Target, the Immunity protein 35 domain-containing protein (possibly a single domain of it): MDQDIVMRARVMLLSANRRVVRGVEGLWIYRILTRVEPEAYGSKLAYVLVEASTSPLVRDLPERRMALLDEAVAVATALSPANPFRDKVLARALAAKRRELEGPPSAS

Starting antibody Fv: VH: QVQLQQSGAELVKPGASVKLSCKASGYASTLRYAYWVKQRPGQGLEWIGEINTYNGKTNFNEKFKSKATLTVDKSSSTAYMQLSSLTSEDSAVYYCTRDYTKGYWGQGTLVTVSA VL: DIQMTQSPASLSVSVGETVTITCRASENVEGELAWYQQKQGKSPQLLVYAISTLADGVPSRFSGSGSGTQYSLKINSLQSEDFGSYYCQHVYRIPYTFGGGTKLEIK

Folding the sequences together gives this model.
């Protein structure tokens, strides 16, 4: 991982006026930081991935919604069993994925 | 490709209601939401609200919540916006739009409210 | 509501020039930001979404950037077809408000 891009992600996180940065910016930040500190940021990444799947940017893109949810499950599953947030973020990601599979049909 | 065809211009009196339509063609059945935007002459754009075309649920800009009613006829792929209790402030072009990443826009419907 | 303050309100430039239009949000919109072009008498057309992703068919002379509360649209080497009005919009939290617009005119 390029240290310059990691530092930029840390600066963006610090300059954001929020505990959890969401949206496109949050995804970019937490994907980078999770690669270098997975136990510190993986639960936030999983959380933001599920929230991103409900964004107007993917409302009409069922394959992209599912890709976000698959990534959220994968990130949460990779957390240590000792991580205090693992079970909560994994359950949330699995529930969202279940609803996506059972929701209204995609256009055909 | 999706094409959005809006209903024709409306000339209406104050206090009346008007129902605008927006018919989608092409493979619009993958589109979950329809959005409506207002533009008064020489003015910018205002987001009115949205409707989920599968279940009919709506979200509104609070400014328009009592002015606009959104409905959908899924069998004809047509979204509707009814504007009630019209005043001169409602004279505008109204656009329907779908998909914030593809940016499908109708041609607009001019509504003129004249005493 | 999140207010979107767009500047400049109008700009008079020549073909071939490079321009930058800015959009400031009253709150952090976390990159949920789009840009539109509207030519006189026409519907708006999407140029950029998610900060910097060009919509299909948009020439590469258009580019978007920014983060947090500040975003920019840059047009390199203006062409005659680029004159018109430009609007930013956030899609972060309802209502999805637009900027006040920037009118780009021939000098």
């Amino acid at each position: 991982m390029d240290q310059d891009i990691v530092m930029r992600a840390r600066v963006m996180l610090l300059s954001a006026n929020r505990r959890v940065v969401r949206g496109v910016e949050g995804l970019w930040i937490y994907r980078i930081l999770t690669r270098v500190e997975p136990e510190a940021y993986g639960s936030k990444l999983a959380y933001v991935l599920v929230e991103a799947s409900t964004s107007p940017l993917v409302r009409d893109l069922p394959e992209r919604r599912m890709a976000l949810l698959d990534e959220a499950v994968a990130v949460a599953t990779a957390l240590s069993p000792a991580n205090p947030f693992r079970d909560k973020v994994l359950a949330r990601a699995l529930a969202a994925k279940r609803r996506e599979l059972e929701g209204p049909p995609s256009a055909s | 490709q999706v094409q959005l065809q809006q209903s024709g211009a409306e000339l209406v009196k104050p206090g009346a209601s008007v129902k605008l339509s927006c018919k989608a063609s092409g493979y619009a059945s993958t589109l979950r939401y329809a959005y409506w935007v207002k533009q008064r002459p020489g003015q910018g754009l205002e987001w009115i609200g949205e409707i989920n075309t599968y279940n009919g649920k709506t979200n509104f800009n609070e400014k328009f919540k009592s002015k606009a009613t959104l409905t959908v006829d899924k069998s004809s792929s047509t979204a509707y916006m009814q504007l009630s209790s019209l005043t001169s402030e409602d004279s505008a072009v109204y656009y329907c739009t779908r998909d914030y990443t593809k940016g499908y826009w109708g041609q607009g419907t001019l509504v003129t409210v004249s005493a | 509501d999140i207010q979107m303050t767009q500047s400049p309100a109008s700009l008079s430039v020549s073909v071939g020039e490079t321009v930058t239009i800015t959009c400031r949000a009253s709150e952090n919109v976390e990159g949920e930001l789009a840009w539109y072009q509207q030519k006189q008498g026409k519907s708006p057309q999407l140029l950029v979404y998610a900060i910097s992703t060009l919509a299909d068919g948009v020439p590469s002379r258009f580019s978007g950037s920014g983060s947090g509360t500040q975003y920019s649209l840059k047009i390199n080497s203006l062409q005659s077809e680029d004159f018109g009005s430009y609007y930013c919009q956030h899609v972060y939290r309802i209502p999805y408000t637009f900027g006040g617009g920037t009118k780009l005119e021939i000098k």

The site combined loop residues of the target (Arg18, Arg22, Gly23, Ser55 to Leu57, Arg59 to Leu61 and Pro104) with helical ones (Val24, Glu25, Ala52, Pro62, Arg64 and Arg65). In the starting model, the light chain covered the region from Arg18 to Glu25, the heavy chain lay along Arg59 and Asp60, and the two met over Pro56 and Leu57. All structures and outcomes here were computed, and none was tested by experiment.

Antibody residues carry the prefix H: (heavy) or L: (light), and unprefixed residues belong to the target. Numbering is sequential along each chain and follows no antibody scheme. Each design was built on, and compared with, the best sequence up to that point, called the parent sequence.

Design 1 carried L:N28D in CDR-L1, and the modelled interface deteriorated. L:Asn28 had only grazed Ala16, Arg18 and Glu25. The mutant could not be placed reliably on the target, so its contacts are unknown. A new negative charge near Glu25 may have been unfavorable, despite the neighboring Arg18.

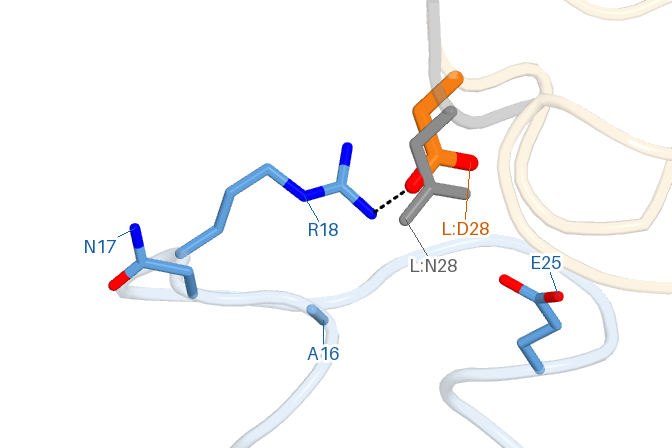
L:N28D beside Ala16, Asn17, Arg18 and Glu25, with the old side chain in gray, the new one in orange and target residues in blue. Throughout, dashed lines are the polar contacts of just the one model drawn; the text goes by what most predictions agree on, which may be fewer bonds.

In design 2, the CDR-H1 mutation H:Y33Q lowered computed binding. The ring of H:Tyr33 had rested against Arg59, whereas glutamine yielded no dependable model of the complex. An aromatic ring offers arginine a broad, flat surface, which a flexible amide probably could not replace.

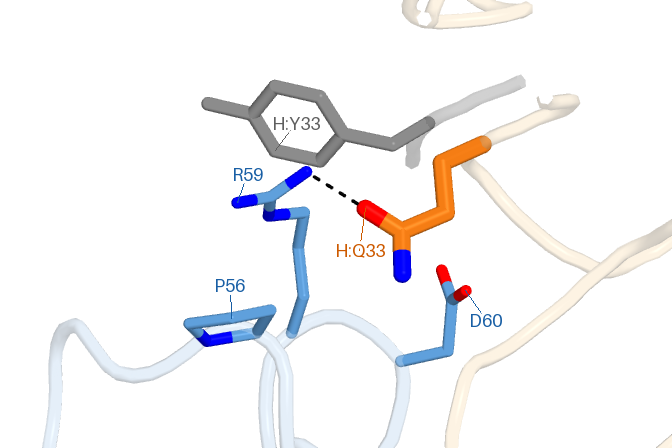
H:Y33Q with Pro56, Arg59 and Asp60.

Design 3 introduced L:E32D in CDR-L1, which was predicted to be tolerated, with no clear gain. L:Glu32 had hydrogen-bonded to Ser55 and the Val24 backbone. The shorter aspartate kept only the backbone bond, while L:Tyr92 picked up a contact with Arg22. The Ser55 bond thus appeared dispensable or readily offset, and the parent sequence was kept.

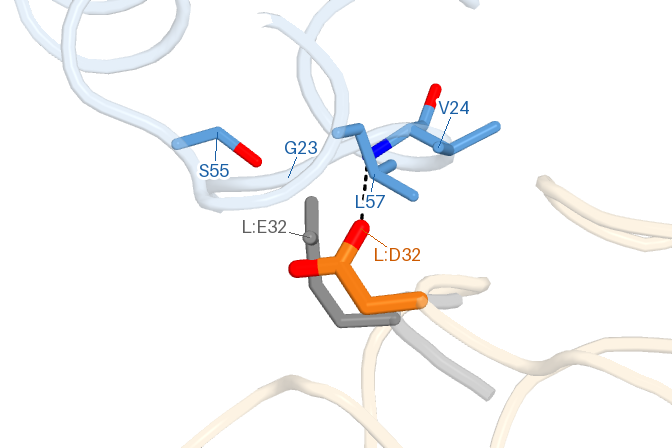
L:E32D with Gly23, Val24, Ser55 and Leu57.

L:G31V, in design 4, was predicted to be damaging. L:Gly31 had brushed Val24 and Glu25, and no trustworthy pose emerged with valine. A branched side chain may have crowded this close approach or disfavored a loop shape that glycine allowed.

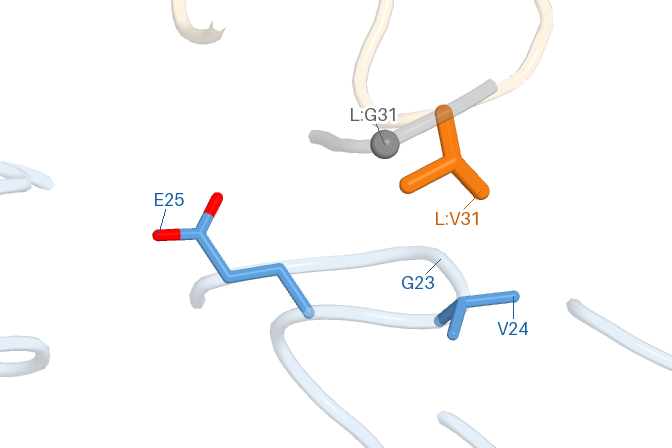
L:G31V with Gly23, Val24 and Glu25.

With L:E30D in design 5, the modelled interface improved. Like the glutamate before it, this CDR-L1 aspartate formed a salt bridge with Arg18, a hydrogen bond to the Arg22 backbone and backbone-to-backbone bonds with Val24 and Glu25. It lost some packing, including that with Val21, and sat near the like charge of Glu25. These contacts did not explain the gain, although a shorter side chain might hold the salt bridge with less loss of flexibility. Design 5 became the parent sequence.

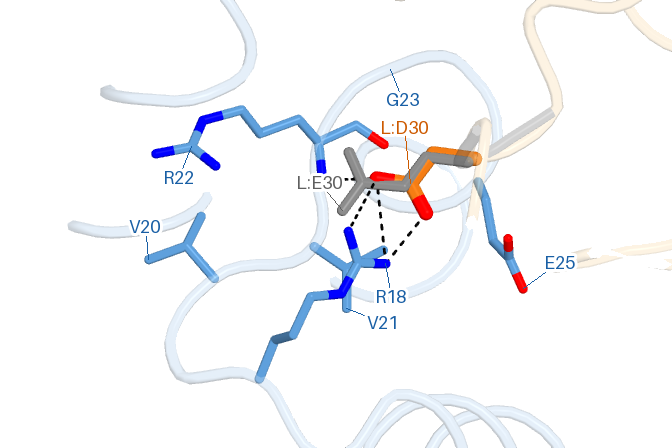
L:E30D with Arg18, Val20, Val21, Arg22, Gly23 and Glu25.

Design 6 combined H:D99N in CDR-H3 with L:E32Y, and computed binding went up. H:Asp99 had been close to Asp60, and the neutral asparagine removed that pairing of like charges while lightly touching Asp60 and Leu61. L:Tyr32 traded the glutamate's hydrogen bonds for packing across Gly23, Val24, Ser55 and Leu57. H:Thr101 gained contact with Leu61, and L:Ala50 and L:Ile51 with Val24, though L:Asp30 lost its bond to the Arg22 backbone. Charge relief and better nonpolar coverage were both plausible causes, and both mutations were carried forward.

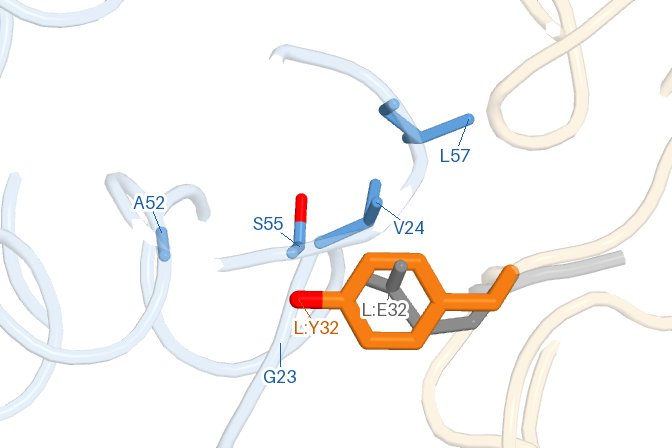
L:E32Y with Gly23, Val24, Ala52, Ser55 and Leu57.

Design 7 made the single mutation L:Y32D, and computed binding fell. The tyrosine's broad contact shrank to a hydrogen bond with the Val24 backbone, and H:Thr101 left Leu61. L:Asp30 recovered Val21 and its Arg22 backbone bond, but this did not compensate. The largely nonpolar patch around Val24 and Leu57 apparently suited a ring better than a small acid.

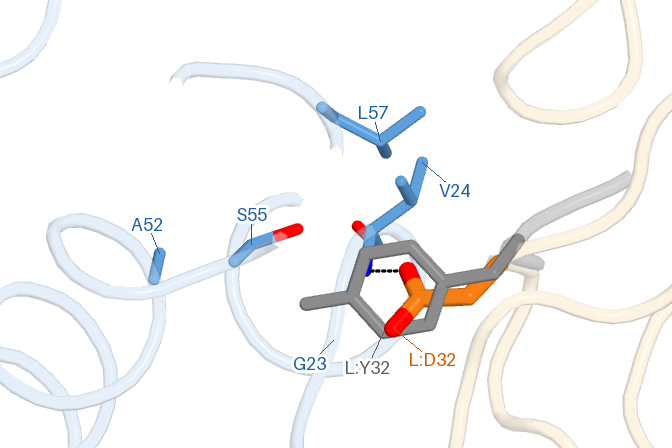
L:Y32D with Gly23, Val24, Ala52, Ser55 and Leu57.

Three CDR-H1 mutations, H:T30I, H:L31F and H:R32V, made up design 8, whose modelled interface deteriorated sharply. H:Ile30 lacked the threonine's faint contact with Asp60, H:Phe31 lay against Asp60 as leucine had, and H:Val32 kept the backbone hydrogen bond to it. The like charge near Arg65 disappeared, but so did the contact of H:Thr101 with Leu61. Such modest changes hardly accounted for the loss. A more hydrophobic loop may have suited this charged surface poorly, but no single mutation could be blamed.

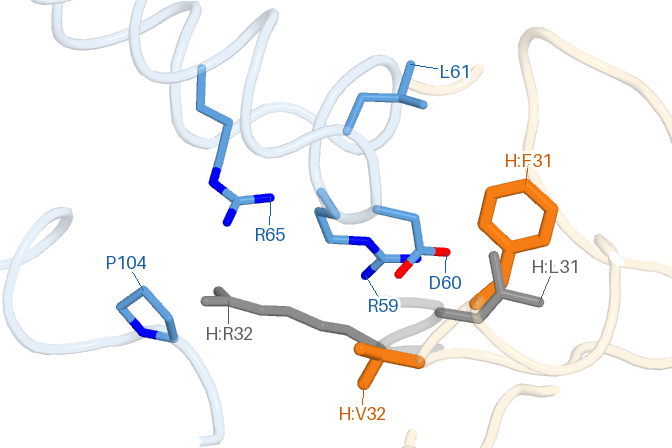
H:R32V and H:L31F with Arg59, Asp60, Leu61, Arg65 and Pro104.

Design 9 joined L:Y32D to L:I94P and L:Y96F in CDR-L3, a combination predicted to be damaging. L:Asp32 again offered only a bond to the Val24 backbone, and L:Ala50 and L:Ile51 lost Val24, while L:Asp30 regained Val21 and the Arg22 backbone. Neither residue at L:94 engaged the target steadily, and L:Phe96 met Pro56 as tyrosine had. Given design 7, L:Y32D could have sufficed for the decline, leaving the effect of the others unresolved.

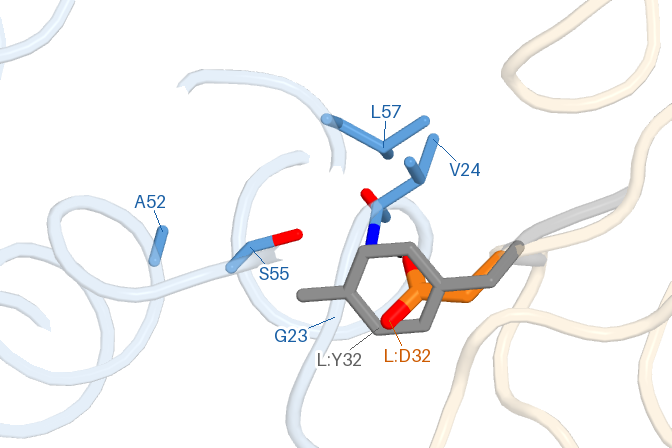
L:Y32D with Gly23, Val24, Ala52, Ser55 and Leu57.

In design 10, L:Y96F alone was predicted to be advantageous. Both rings sat against Pro56, so the contacts offered no direct explanation. Phenylalanine may have preserved the ring-to-proline packing without the cost of partly burying a hydroxyl group. The mutation entered the parent sequence.

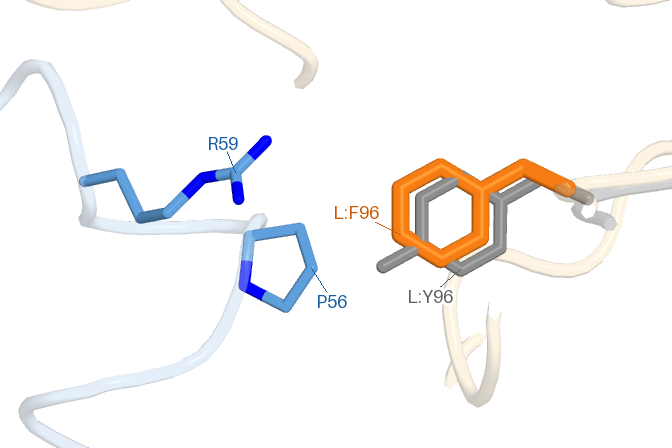
L:Y96F with Pro56 and Arg59.

Design 11 restored two starting residues through L:D30E and L:Y32E, and computed binding dropped steeply. L:Glu30 kept the Arg18 salt bridge, avoided the close approach to the Glu25 charge and recovered backbone bonds with Arg22 and Glu25. L:Glu32 bonded to Val24 and Ser55 in place of the tyrosine's packing. In agreement with designs 5 and 7, extra hydrogen bonds seemed a poor exchange for the short acid and the ring, though the loss could not be divided between the two.

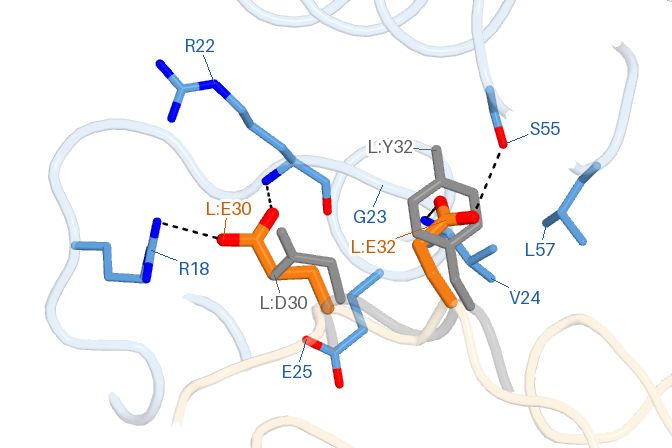
L:D30E and L:Y32E with Arg18, Arg22, Gly23, Val24, Glu25, Ser55 and Leu57.

When H:N99D and L:Y32D were paired in design 12, the modelled interface worsened. A negative charge returned beside Asp60, the packing at L:32 gave way to the Val24 backbone bond, and H:Tyr33 lost a backbone hydrogen bond to Asp60. L:Asn28 gained contact with Arg18, and L:Asp30 with the Arg22 backbone. Because L:Y32D was already unfavorable by itself, a separate cost for H:Asp99 was plausible but not established.

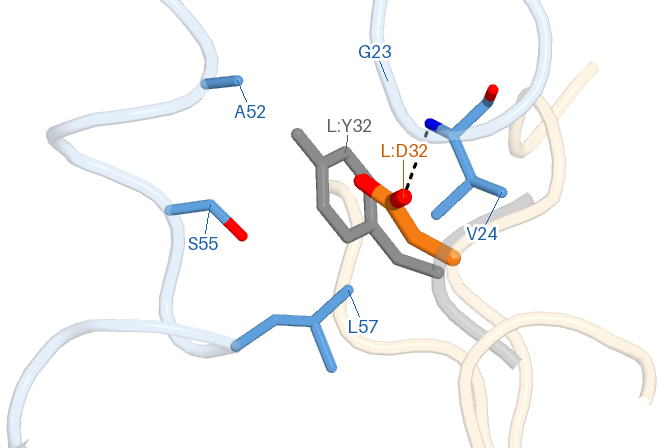
L:Y32D with Gly23, Val24, Ala52, Ser55 and Leu57.

H:Y33T, in design 13, was predicted to be severely damaging. Threonine kept the backbone bond to Asp60 and replaced the ring's packing against Arg59 with a hydrogen bond, while H:Thr101 lost Leu61. Together with the glutamine of design 2, this suggested that Arg59 was better served here by an aromatic face than by a smaller polar group.

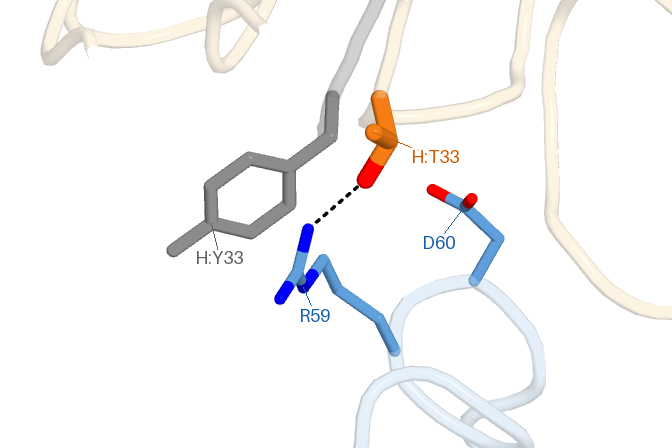
H:Y33T with Arg59 and Asp60.

Design 14 carried H:A28T in CDR-H1, H:K102R in CDR-H3 and L:S52R in CDR-L2, and computed binding rose. Positions H:28 and L:52 made no lasting target contact before or after. H:Arg102 remained near the like charge of Arg64, as lysine had been, but also reached Leu61. That added packing was the visible change, although indirect effects of the other mutations could not be excluded. All three passed into the parent sequence.

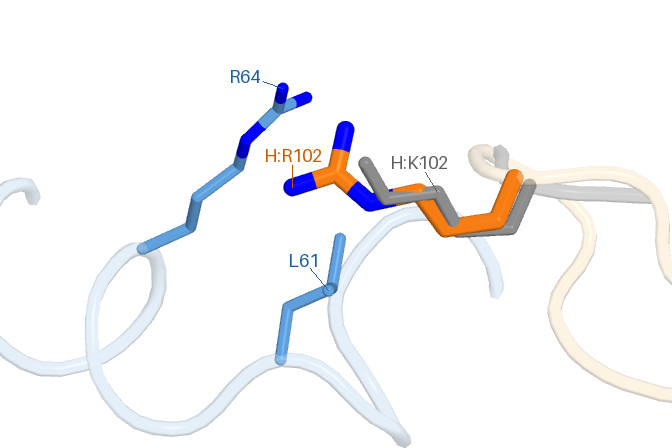
H:K102R with Leu61 and Arg64.

For design 15, L:I94P left computed binding essentially unchanged. Neither isoleucine nor proline was in steady contact with the target, and the loop appeared to accommodate the more rigid residue. The mutation was not retained.

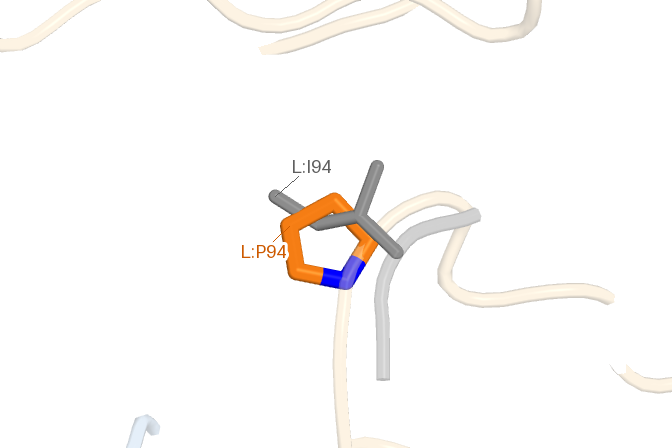
L:I94P, with no target residue near enough to be drawn.

Design 16 paired H:R32D with H:E50D in CDR-H2, and the modelled interface deteriorated greatly. H:Arg32 had bonded through its backbone to Asp60 while lying near Arg65, and H:Glu50 had formed a salt bridge with Arg59. The mutant had no reliable placement. An acid at H:32 might have been repelled by Asp60, and a shorter acid at H:50 might have fallen short of Arg59, but these possibilities were not separated.

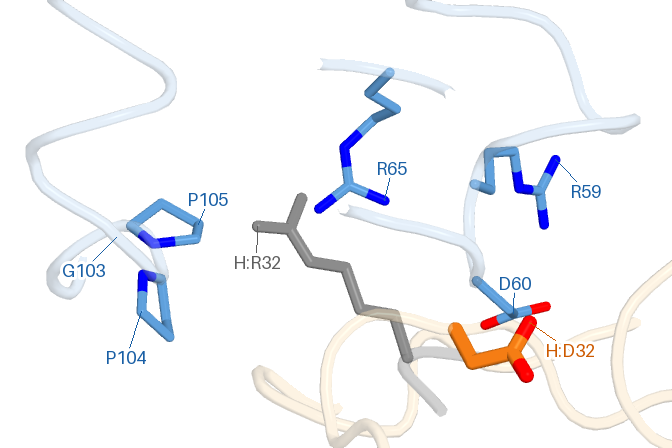
H:R32D, laid onto the parent sequence's pose, with Arg59, Asp60, Arg65, Gly103, Pro104 and Pro105.

The best sequence overall was design 14: VH: QVQLQQSGAELVKPGASVKLSCKASGYTSTLRYAYWVKQRPGQGLEWIGEINTYNGKTNFNEKFKSKATLTVDKSSSTAYMQLSSLTSEDSAVYYCTRNYTRGYWGQGTLVTVSA VL: DIQMTQSPASLSVSVGETVTITCRASENVDGYLAWYQQKQGKSPQLLVYAIRTLADGVPSRFSGSGSGTQYSLKINSLQSEDFGSYYCQHVYRIPFTFGGGTKLEIK

It differed from the start by H:A28T, H:D99N, H:K102R, L:E30D, L:E32Y, L:S52R and L:Y96F. Its interface was modelled with confidence, and its predicted binding was far better than that of the starting Fv. The final model also showed hydrogen bonds from H:Thr30 to the Asp60 backbone, from H:Thr101 to the Leu57 backbone and from L:Tyr49 to Arg64.

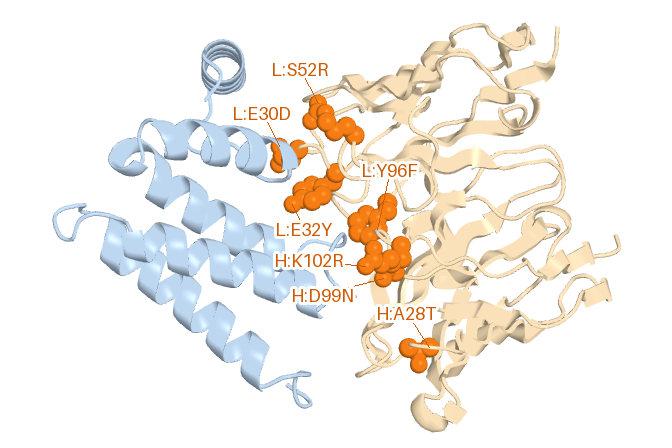
The final complex, with the target in pale blue, the antibody in pale orange and side chains that differ from the start as orange spheres.

Taken together, the predictions favored aromatic rings at three positions: tyrosine at L:32 over Val24 and Leu57, phenylalanine at L:96 against Pro56, and tyrosine at H:33 along Arg59. They also favored a short acid at L:30 facing Arg18, with glycine kept at L:31 and asparagine at L:28. The best model retained H:Glu50 as a partner for Arg59 and backbone bonds from CDR-H1 to Asp60, and placed a neutral H:Asn99 beside Asp60 and H:Arg102 against Leu61. The side-chain preferences at H:50, H:99 and H:102 were less certain, having been examined only in combinations.

The predictions argued against acids at L:28 or L:32, valine at L:31, smaller polar residues at H:33, a wholesale hydrophobic replacement of H:30 to H:32, and aspartates at both H:32 and H:50. Neither design that removed H:Arg32 fared well, despite its closeness to Arg65. On this target, the models favored ring packing supported by well-placed salt bridges over additional hydrogen bonds gained at the expense of that packing.